The target was a bacterial DUF985 domain-containing protein.

Target sequence: MSRYITLLLFIGLAWGQSQDLSVDELIKHLDLEPHPAGGLFFRQTYKSDGVIPKSVLPKDYHGDRNYNTLIYSLLPEGAKIKFHKLHSDETLHFYIGGPMTIVQISPKGEVEQIILGQEIFKRHQLQHIIPAGYWFGIYSLKGSKYSLYGASVSPGFEYDDFIDGDKEQLLKQFPNAKDIINFIMD

Starting minibinder sequence: MSFEEVLRLLDESDYSPEEKRRVRAYLEKAQATSDPDSQYRRDYKGIVAVVERHARRGRARARAARR

Here is the predicted structure of the unmutated complex.
């Protein structure tokens, strides 16, 4: 009797641990670090060896770029990633956890909100591409304890491609997006 | 550019105090690591470029506030 109860408790503990991973456990197991831009934890897992010379890149790039970079990204409960822009396309892949929202604004001012998450029958997306030149931010949906996702950037990411949004400039340029800009940039 | 000058630019930037602490910690890890292939070392030059942009904005805002 006690031997079977002990085994069932051990199996239940292991099963519960795998289903209820904490942010701290994910940071440790995936070797994540705080992102310098804030809002998330990350680690670059891949950078292509192939090189695109600056001479054949659009003028906005300030150096050579590798073909592609990939990171793990972990968005904790209640976290927001403020509006920013890249020179490259960014592809997001949802892995595990609660849903999150991508908010993007096209150069023309068109606002979209995309939910990444595991509930695909509730119109959550598993995958989304943020085109180069779009402003975007990300926020955790209420009730999400964390969202773990991948982000790849092509041409590959360098920090001098990272253009921080300025709240006052965004409000002036996109008055139709006032409420979501205020929320993301708060 | 020396690391000391990078930190001066960060102090002059329009980053919030929390952002300054976070960026400084990342830059300090880049200086401290012995691994030339670490993500911190690879990111250093690019983050310095971002800090320079924020320093220019911070100086411009400080000049405007004095008027």
């Amino acid at each position: 009797m006690s031997r079977y109860i002990t085994l069932l408790l051990f199996i239940g503990l292991a099963w519960g641990q795998s289903q209820d991973l904490s942010v701290d456990e994910l940071i440790k197991h995936l070797d994540l670090e705080p992102h310098p831009a804030g809002g998330l934890f990350f680690r670059q897992t891949y950078k292509s060896d192939g090189v695109i010379p600056k001479s054949v890149l659009p003028k906005d790039y300030h150096g050579d770029r590798n073909y592609n970079t990939l990171i793990y990204s972990l968005l904790p409960e209640g976290a927001k990633i403020k509006f920013h822009k890249l020179h490259s396309d960014e592809t997001l892949h949802f892995y595990i956890g609660g849903p999150m929202t991508i908010v993007q604004i096209s150069p023309k001012g068109e606002v979209e909100q995309i939910i990444l998450g595991q509930e695909i029958f509730k119109r959550h997306q598993l995958q989304h591409i943020i085109p180069a030149g779009y402003w975007f931010g990300i926020y955790s949906l209420k009730g999400s304890k964390y969202s773990l996702y991948g982000a790849s950037v092509s041409p590959g990411f360098e920090y001098d491609d990272f253009i921080d949004g300025d709240k006052e400039q965004l409000l002036k340029q996109f008055p139709n997006a006032k409420d979501i800009i205020n929320f993301i940039m708060d | 550019m020396s690391f000391e000058e990078v930190l001066r630019l960060l102090d002059e930037s329009d980053y919030s105090p929390e952002e300054k602490r976070r960026v400084r910690a990342y830059l300090e890890k880049a200086q401290a690591t012995s691994d030339p292939d670490s993500q911190y070392r690879r990111d250093y030059k690019g983050i310095v470029a971002v800090v320079e942009r924020h320093a220019r904005r911070g100086r411009a805002r400080a000049r405007a506030a004095r008027r």

Every structure and binding outcome here is a prediction drawn from a modelled interface, not a measurement.

## Round 1: R22H, R42K, D43S

The binder with R22H, R42K and D43S was predicted to bind far less avidly than the starting design, which remained the incumbent. Binder R22 had hydrogen-bonded to the backbone of target P36 and A37, while binder R42 had bonded to target Q44 and binder D43 had rested against target Y159. The variant could not be placed reliably, and no single replacement could be blamed.

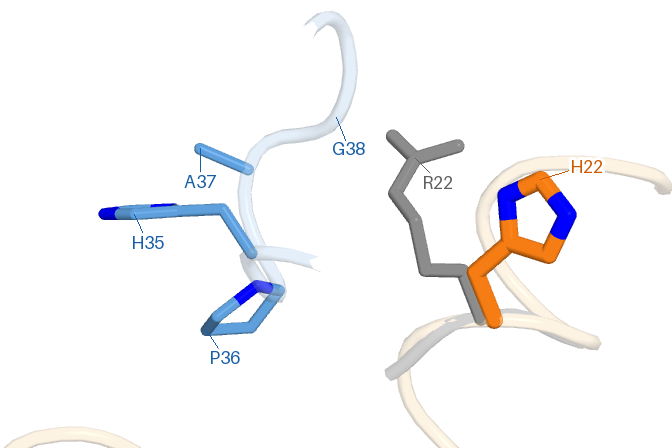
R22H overlaid on the earlier pose near target H35 to G38, with the old side chain gray, the new one orange and target residues blue. The close-ups each come from a single predicted structure, whose polar contacts are dashed; only those that persist from model to model count as bonds in the text.

## Round 2: Y40H

In silico, Y40H raised affinity, and it was carried forward. The smaller ring, on helix 3, kept tyrosine's hydrogen bond to target E33, while binder Y26 took up packing against that glutamate. Binder R22 also gained a bond to the backbone of target H35, so the benefit may have come from neighbours settling differently.

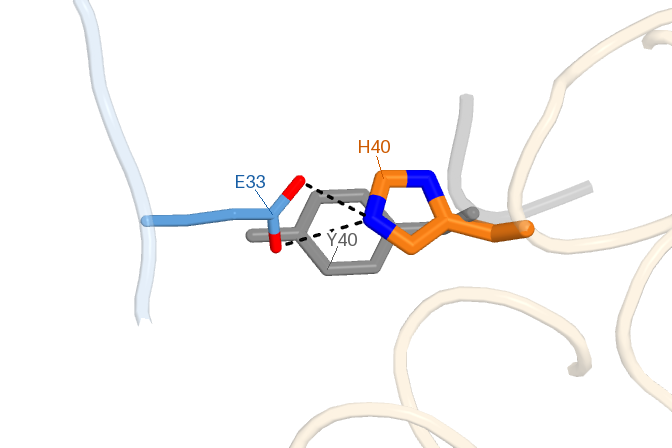
Y40H beside target E33.

## Round 3: H54N

The H54N variant was predicted to bind worse and was dropped. Histidine and asparagine both hydrogen-bonded from helix 3 to target D164, so the contacts did not explain the decline.

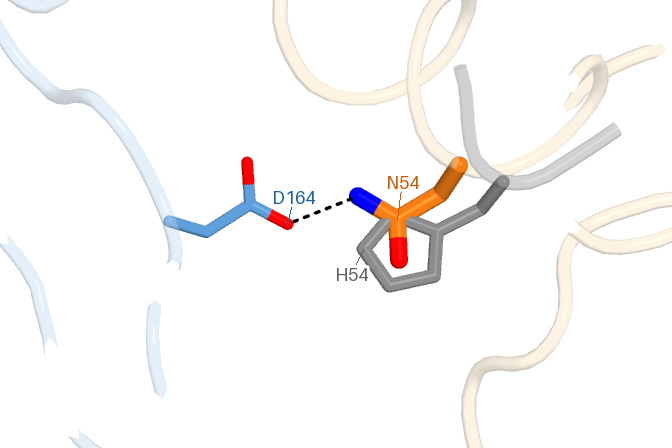
H54N beside target D164.

## Round 4: E19N, R42Q, V50R

With E19N, R42Q and V50R, the modelled hold on the target was firmer than the incumbent's, and all three were kept. On helix 3, V50 had leaned on target Y159. The longer, positive arginine formed a salt bridge with target D164, bonded to the backbone of target P36 and lay against target A37 and F162.

Binder Q42 exchanged a like-charge encounter with target K47 for a hydrogen bond, while binder N19 gave up a salt bridge to target K82. The gains plausibly outweighed that loss, though none was tested alone.

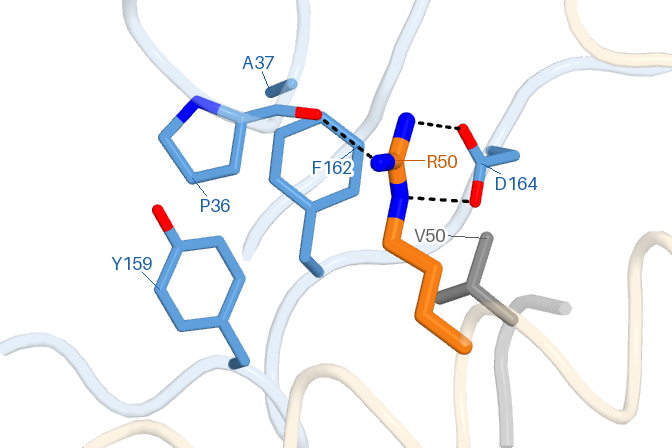
V50R among target P36, A37, Y159, F162 and D164.

## Round 5: Q39L, I47F

Q39L and I47F left predicted affinity greatly diminished, and the incumbent stood. On helix 3, leucine could not reproduce the hydrogen bond from Q39 to target Q44, and phenylalanine may have been too bulky where I47 met target P36 and Y159. With no dependable model of the complex, both explanations remained guesses.

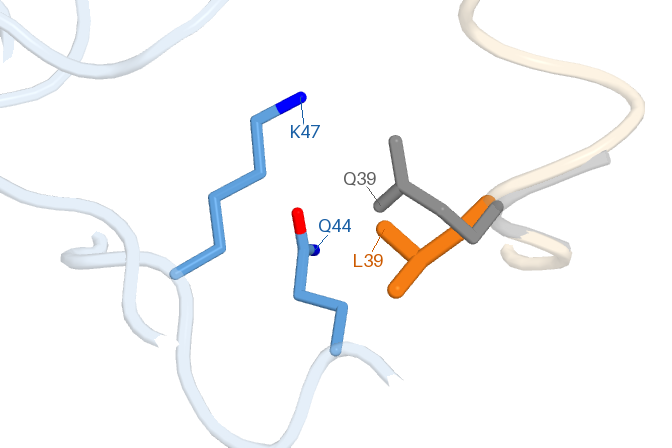
Q39L overlaid on the earlier pose near target Q44 and K47.

## Round 6: Y26K, H40Y, R57Y

What Y26K, H40Y and R57Y did was sharply reduce predicted binding, and they were discarded. Binder Y26 had covered target E33, P36 and F42, binder H40 had bonded to target E33, and binder R57 had paired with target D166. Losing an aromatic face and a salt bridge could both have mattered, but the variant's position was too uncertain to tell.

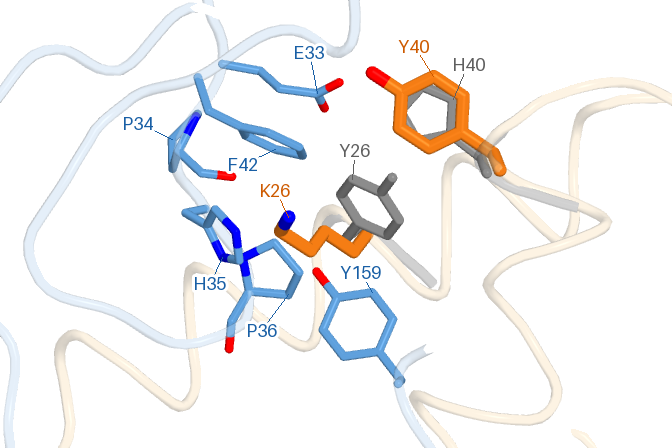
Y26K and H40Y overlaid on the earlier pose near target E33 to P36, F42 and Y159.

## Round 7: H54N

The binder with H54N was now expected to bind more avidly than the incumbent, and it took over. Like histidine, asparagine bonded to and lay against target D164. Nearby, binder A49 and R53 gained contacts with target D160.

The same replacement had lost in round 3, before E19N, R42Q and V50R arrived. Perhaps the smaller side chain fitted better once binder R50 also engaged target D164. A replacement's value can depend on its surroundings.

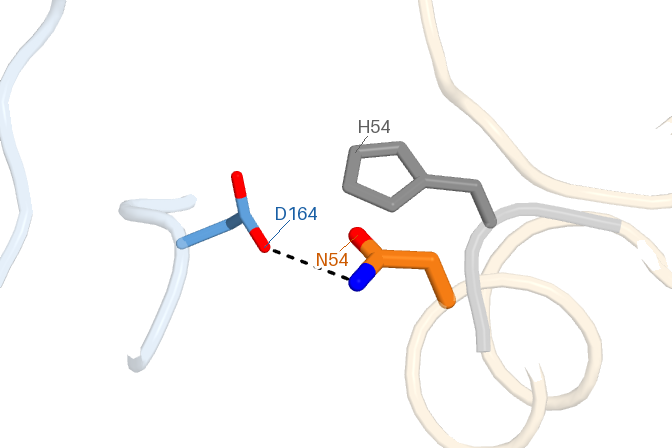
H54N next to target D164.

## Round 8: R22I, H40K, R53W

In silico, R22I, H40K and R53W lowered affinity steeply, yielded no trustworthy complex and were rejected. Binder R22 had bonded to the target backbone at H35 and L40, and binder H40 to target E33. Binder R53 had held the target backbone at D160 and F162 and paired with the D160 charge, a role tryptophan seemed ill suited to fill. The three effects could not be separated.

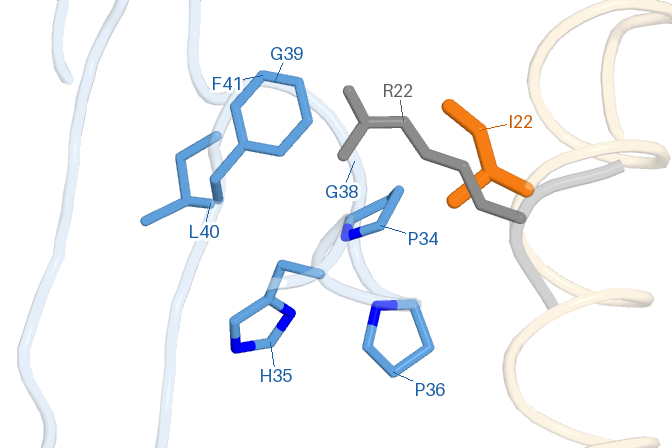
R22I overlaid on the earlier pose near target P34, H35, G38 and L40.

## Round 9: V23M

The V23M variant bound worse in the prediction and was set aside. Either side chain touched target P36 from helix 2. With methionine, binder R22 lost its bond to the backbone of target H35, but binder Y15 and I47 gained contacts, leaving no clear explanation.

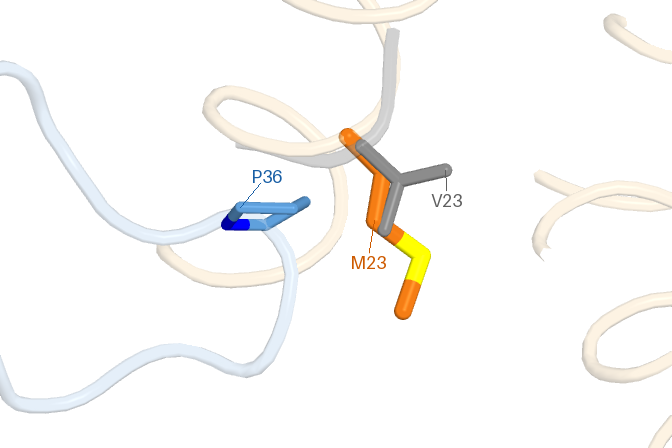
V23M beside target P36.

## Round 10: Y15F, I47L

Judged against the incumbent, the variant with Y15F and I47L had a firmer predicted hold, and both were adopted. Binder L47 reached target P36 as well as Y159, whereas the incumbent's isoleucine met only the latter. Binder loop position 15 merely grazed target D164 before and after. Leucine's branching may have suited the two target rings, although the pair shared the credit.

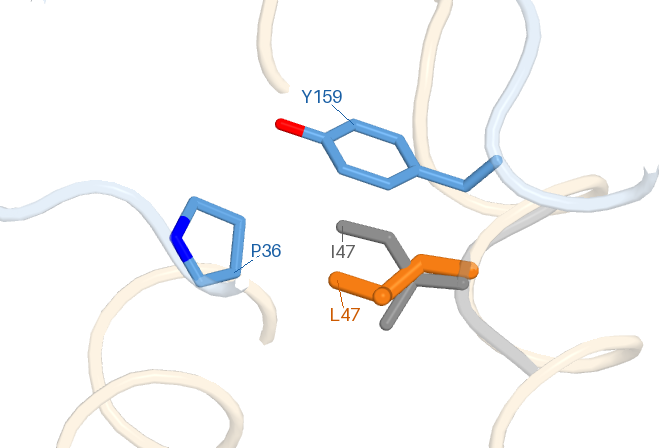
I47L with target P36 and Y159.

## Round 11: G46R

With G46R, computed affinity fell far below the incumbent's, so glycine stayed. On helix 3, G46 had made a backbone-to-backbone hydrogen bond with target D160. Such a close approach probably left little room for a large side chain, though no reliable structure emerged to confirm this.

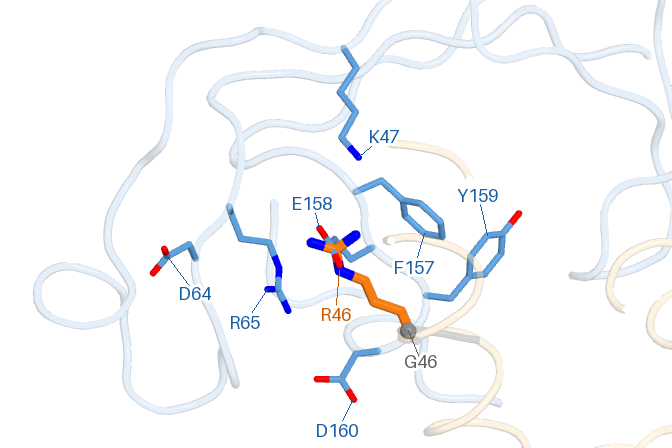
G46R overlaid on the earlier pose near target K47, D64, R65 and F157 to D160.

## Round 12: A49R, R53H, R57Y

The effect of A49R, R53H and R57Y was to cut modelled binding heavily, and none was kept. Binder R49 gained a salt bridge to target D160, and binder Y57 traded a bond to the backbone of target D164 for one to target Q169. However, binder H53 kept none of arginine's contacts, and binder G46 lost its backbone bond. The new contacts apparently could not make up for that network.

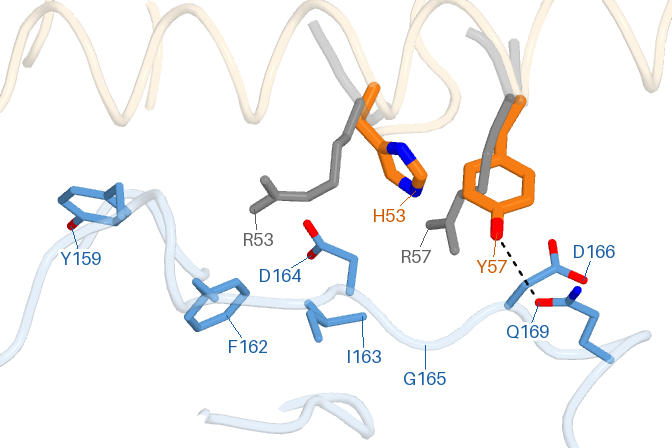
R57Y and R53H near target Y159, F162 to D166 and Q169.

## Round 13: R22L, R56E, R61K

The binder with R22L, R56E and R61K was predicted to bind more avidly and became the incumbent. Binder L22 surrendered arginine's backbone bonds and only brushed the target loop around P36. Binder position 56 made no lasting contact either way, and binder K61 preserved the salt bridge to target D166. These contacts did not account for the gain, but they suggested that binder R22 was dispensable.

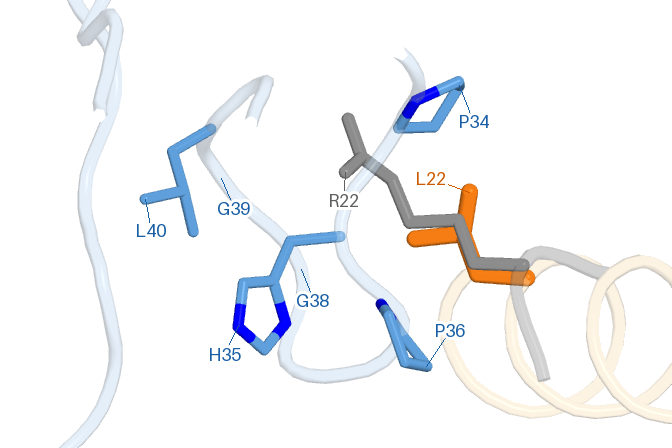
R22L near target P34 to P36 and G38 to L40.

## Round 14: L22R, A49V, R67Q

In silico, L22R, A49V and R67Q left affinity about the same, so the incumbent stayed. Binder R22 recovered its bonds to the target backbone at H35 and L40, binder V49 touched target D160 as alanine had, and binder position 67 remained free. Binder R53 lost its salt bridge to target D160, so gains and losses may have cancelled.

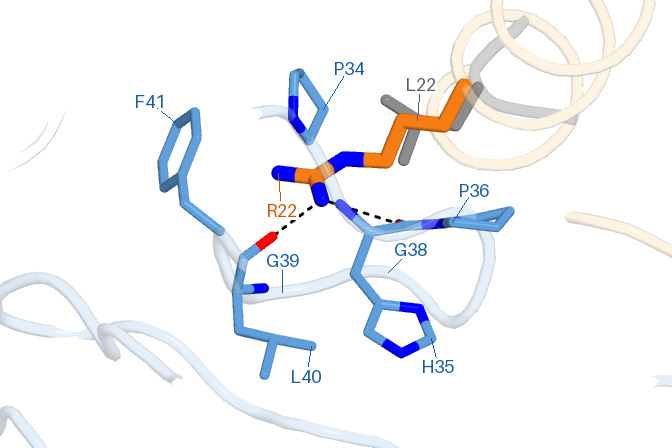
L22R near target P34 to P36 and G38 to F41.

## Round 15: K29M, G46L

The variant with K29M and G46L was predicted to bind far worse and was dropped. On helix 2, neutral methionine forfeited the salt bridge to target E33. Binder L46 pressed against target E158, Y159 and D160 but lacked glycine's backbone bond, and binder Q39, H40 and Q42 each lost a contact. As in round 11, bulk at position 46 was a likely problem, though K29M may have contributed.

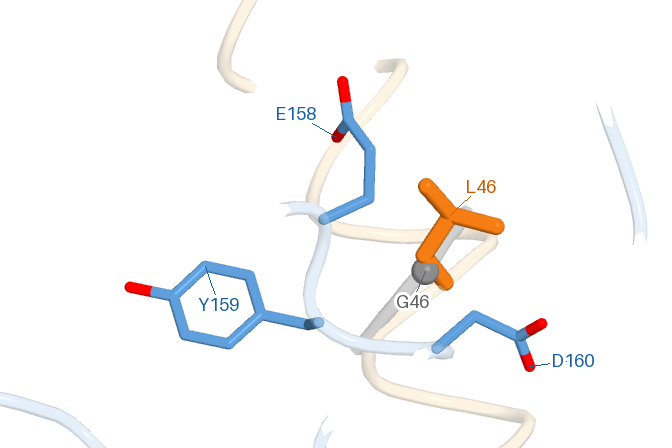
G46L beside target E158, Y159 and D160.

## Round 16: A49N

The A49N variant's modelled hold was neither clearly firmer nor looser than the incumbent's, and alanine stayed. Asparagine still lay against target D160 and added a hydrogen bond to it. Such a bond may bring little when both partners must give up bonds to water.

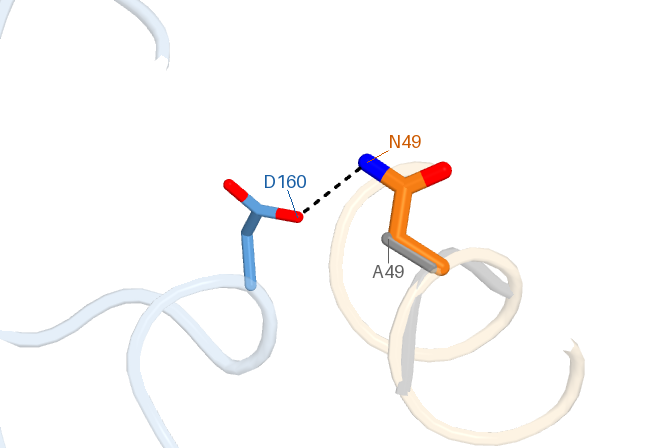
A49N beside target D160.

## What the predictions favored

The best design was the incumbent from round 13, predicted to bind far better than the start through a confidently modelled interface. It carried Y15F, E19N, R22L, Y40H, R42Q, I47L, V50R, H54N, R56E and R61K.

Final sequence: MSFEEVLRLLDESDFSPENKRLVRAYLEKAQATSDPDSQHRQDYKGLVARVERNAERGRAKARAARR

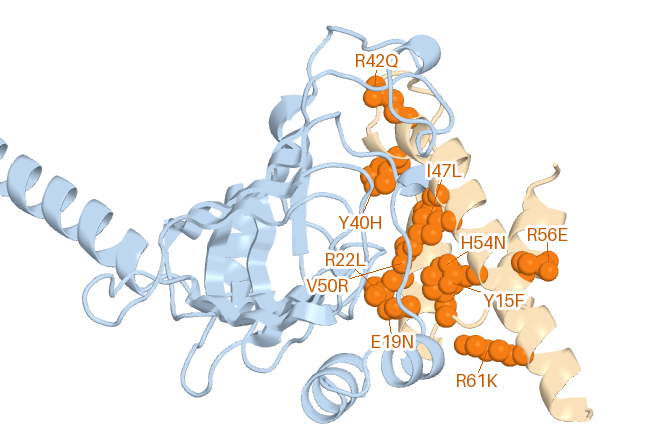
The final complex, with the target pale blue, the binder pale orange and side chains that differ from the start as orange spheres.

The predictions favored positive and hydrogen-bonding side chains along binder helix 3, facing the target's acidic stretch. Binder R53 engaged target D160 and the nearby backbone, binder R50 and N54 shared target D164, and binder R57 and K61 met target D166. Earlier on that helix, glutamines at 39 and 42 suited target Q44 and K47.

The rings of target P36, F42 and Y159 were served by nonpolar or aromatic partners, namely binder V23, Y26 and L47. Target E33 took a positive charge from binder K29 and a hydrogen bond from binder H40. Binder position 22 accepted leucine or arginine, and position 49 accepted alanine, valine or asparagine.

The predictions argued most directly against a large side chain in place of binder G46 and, less strongly, against methionine at 23. Replacing binder Y26, K29, Q39, R53 or R57, or putting phenylalanine at 47, also looked risky, although those warnings came only from combined replacements.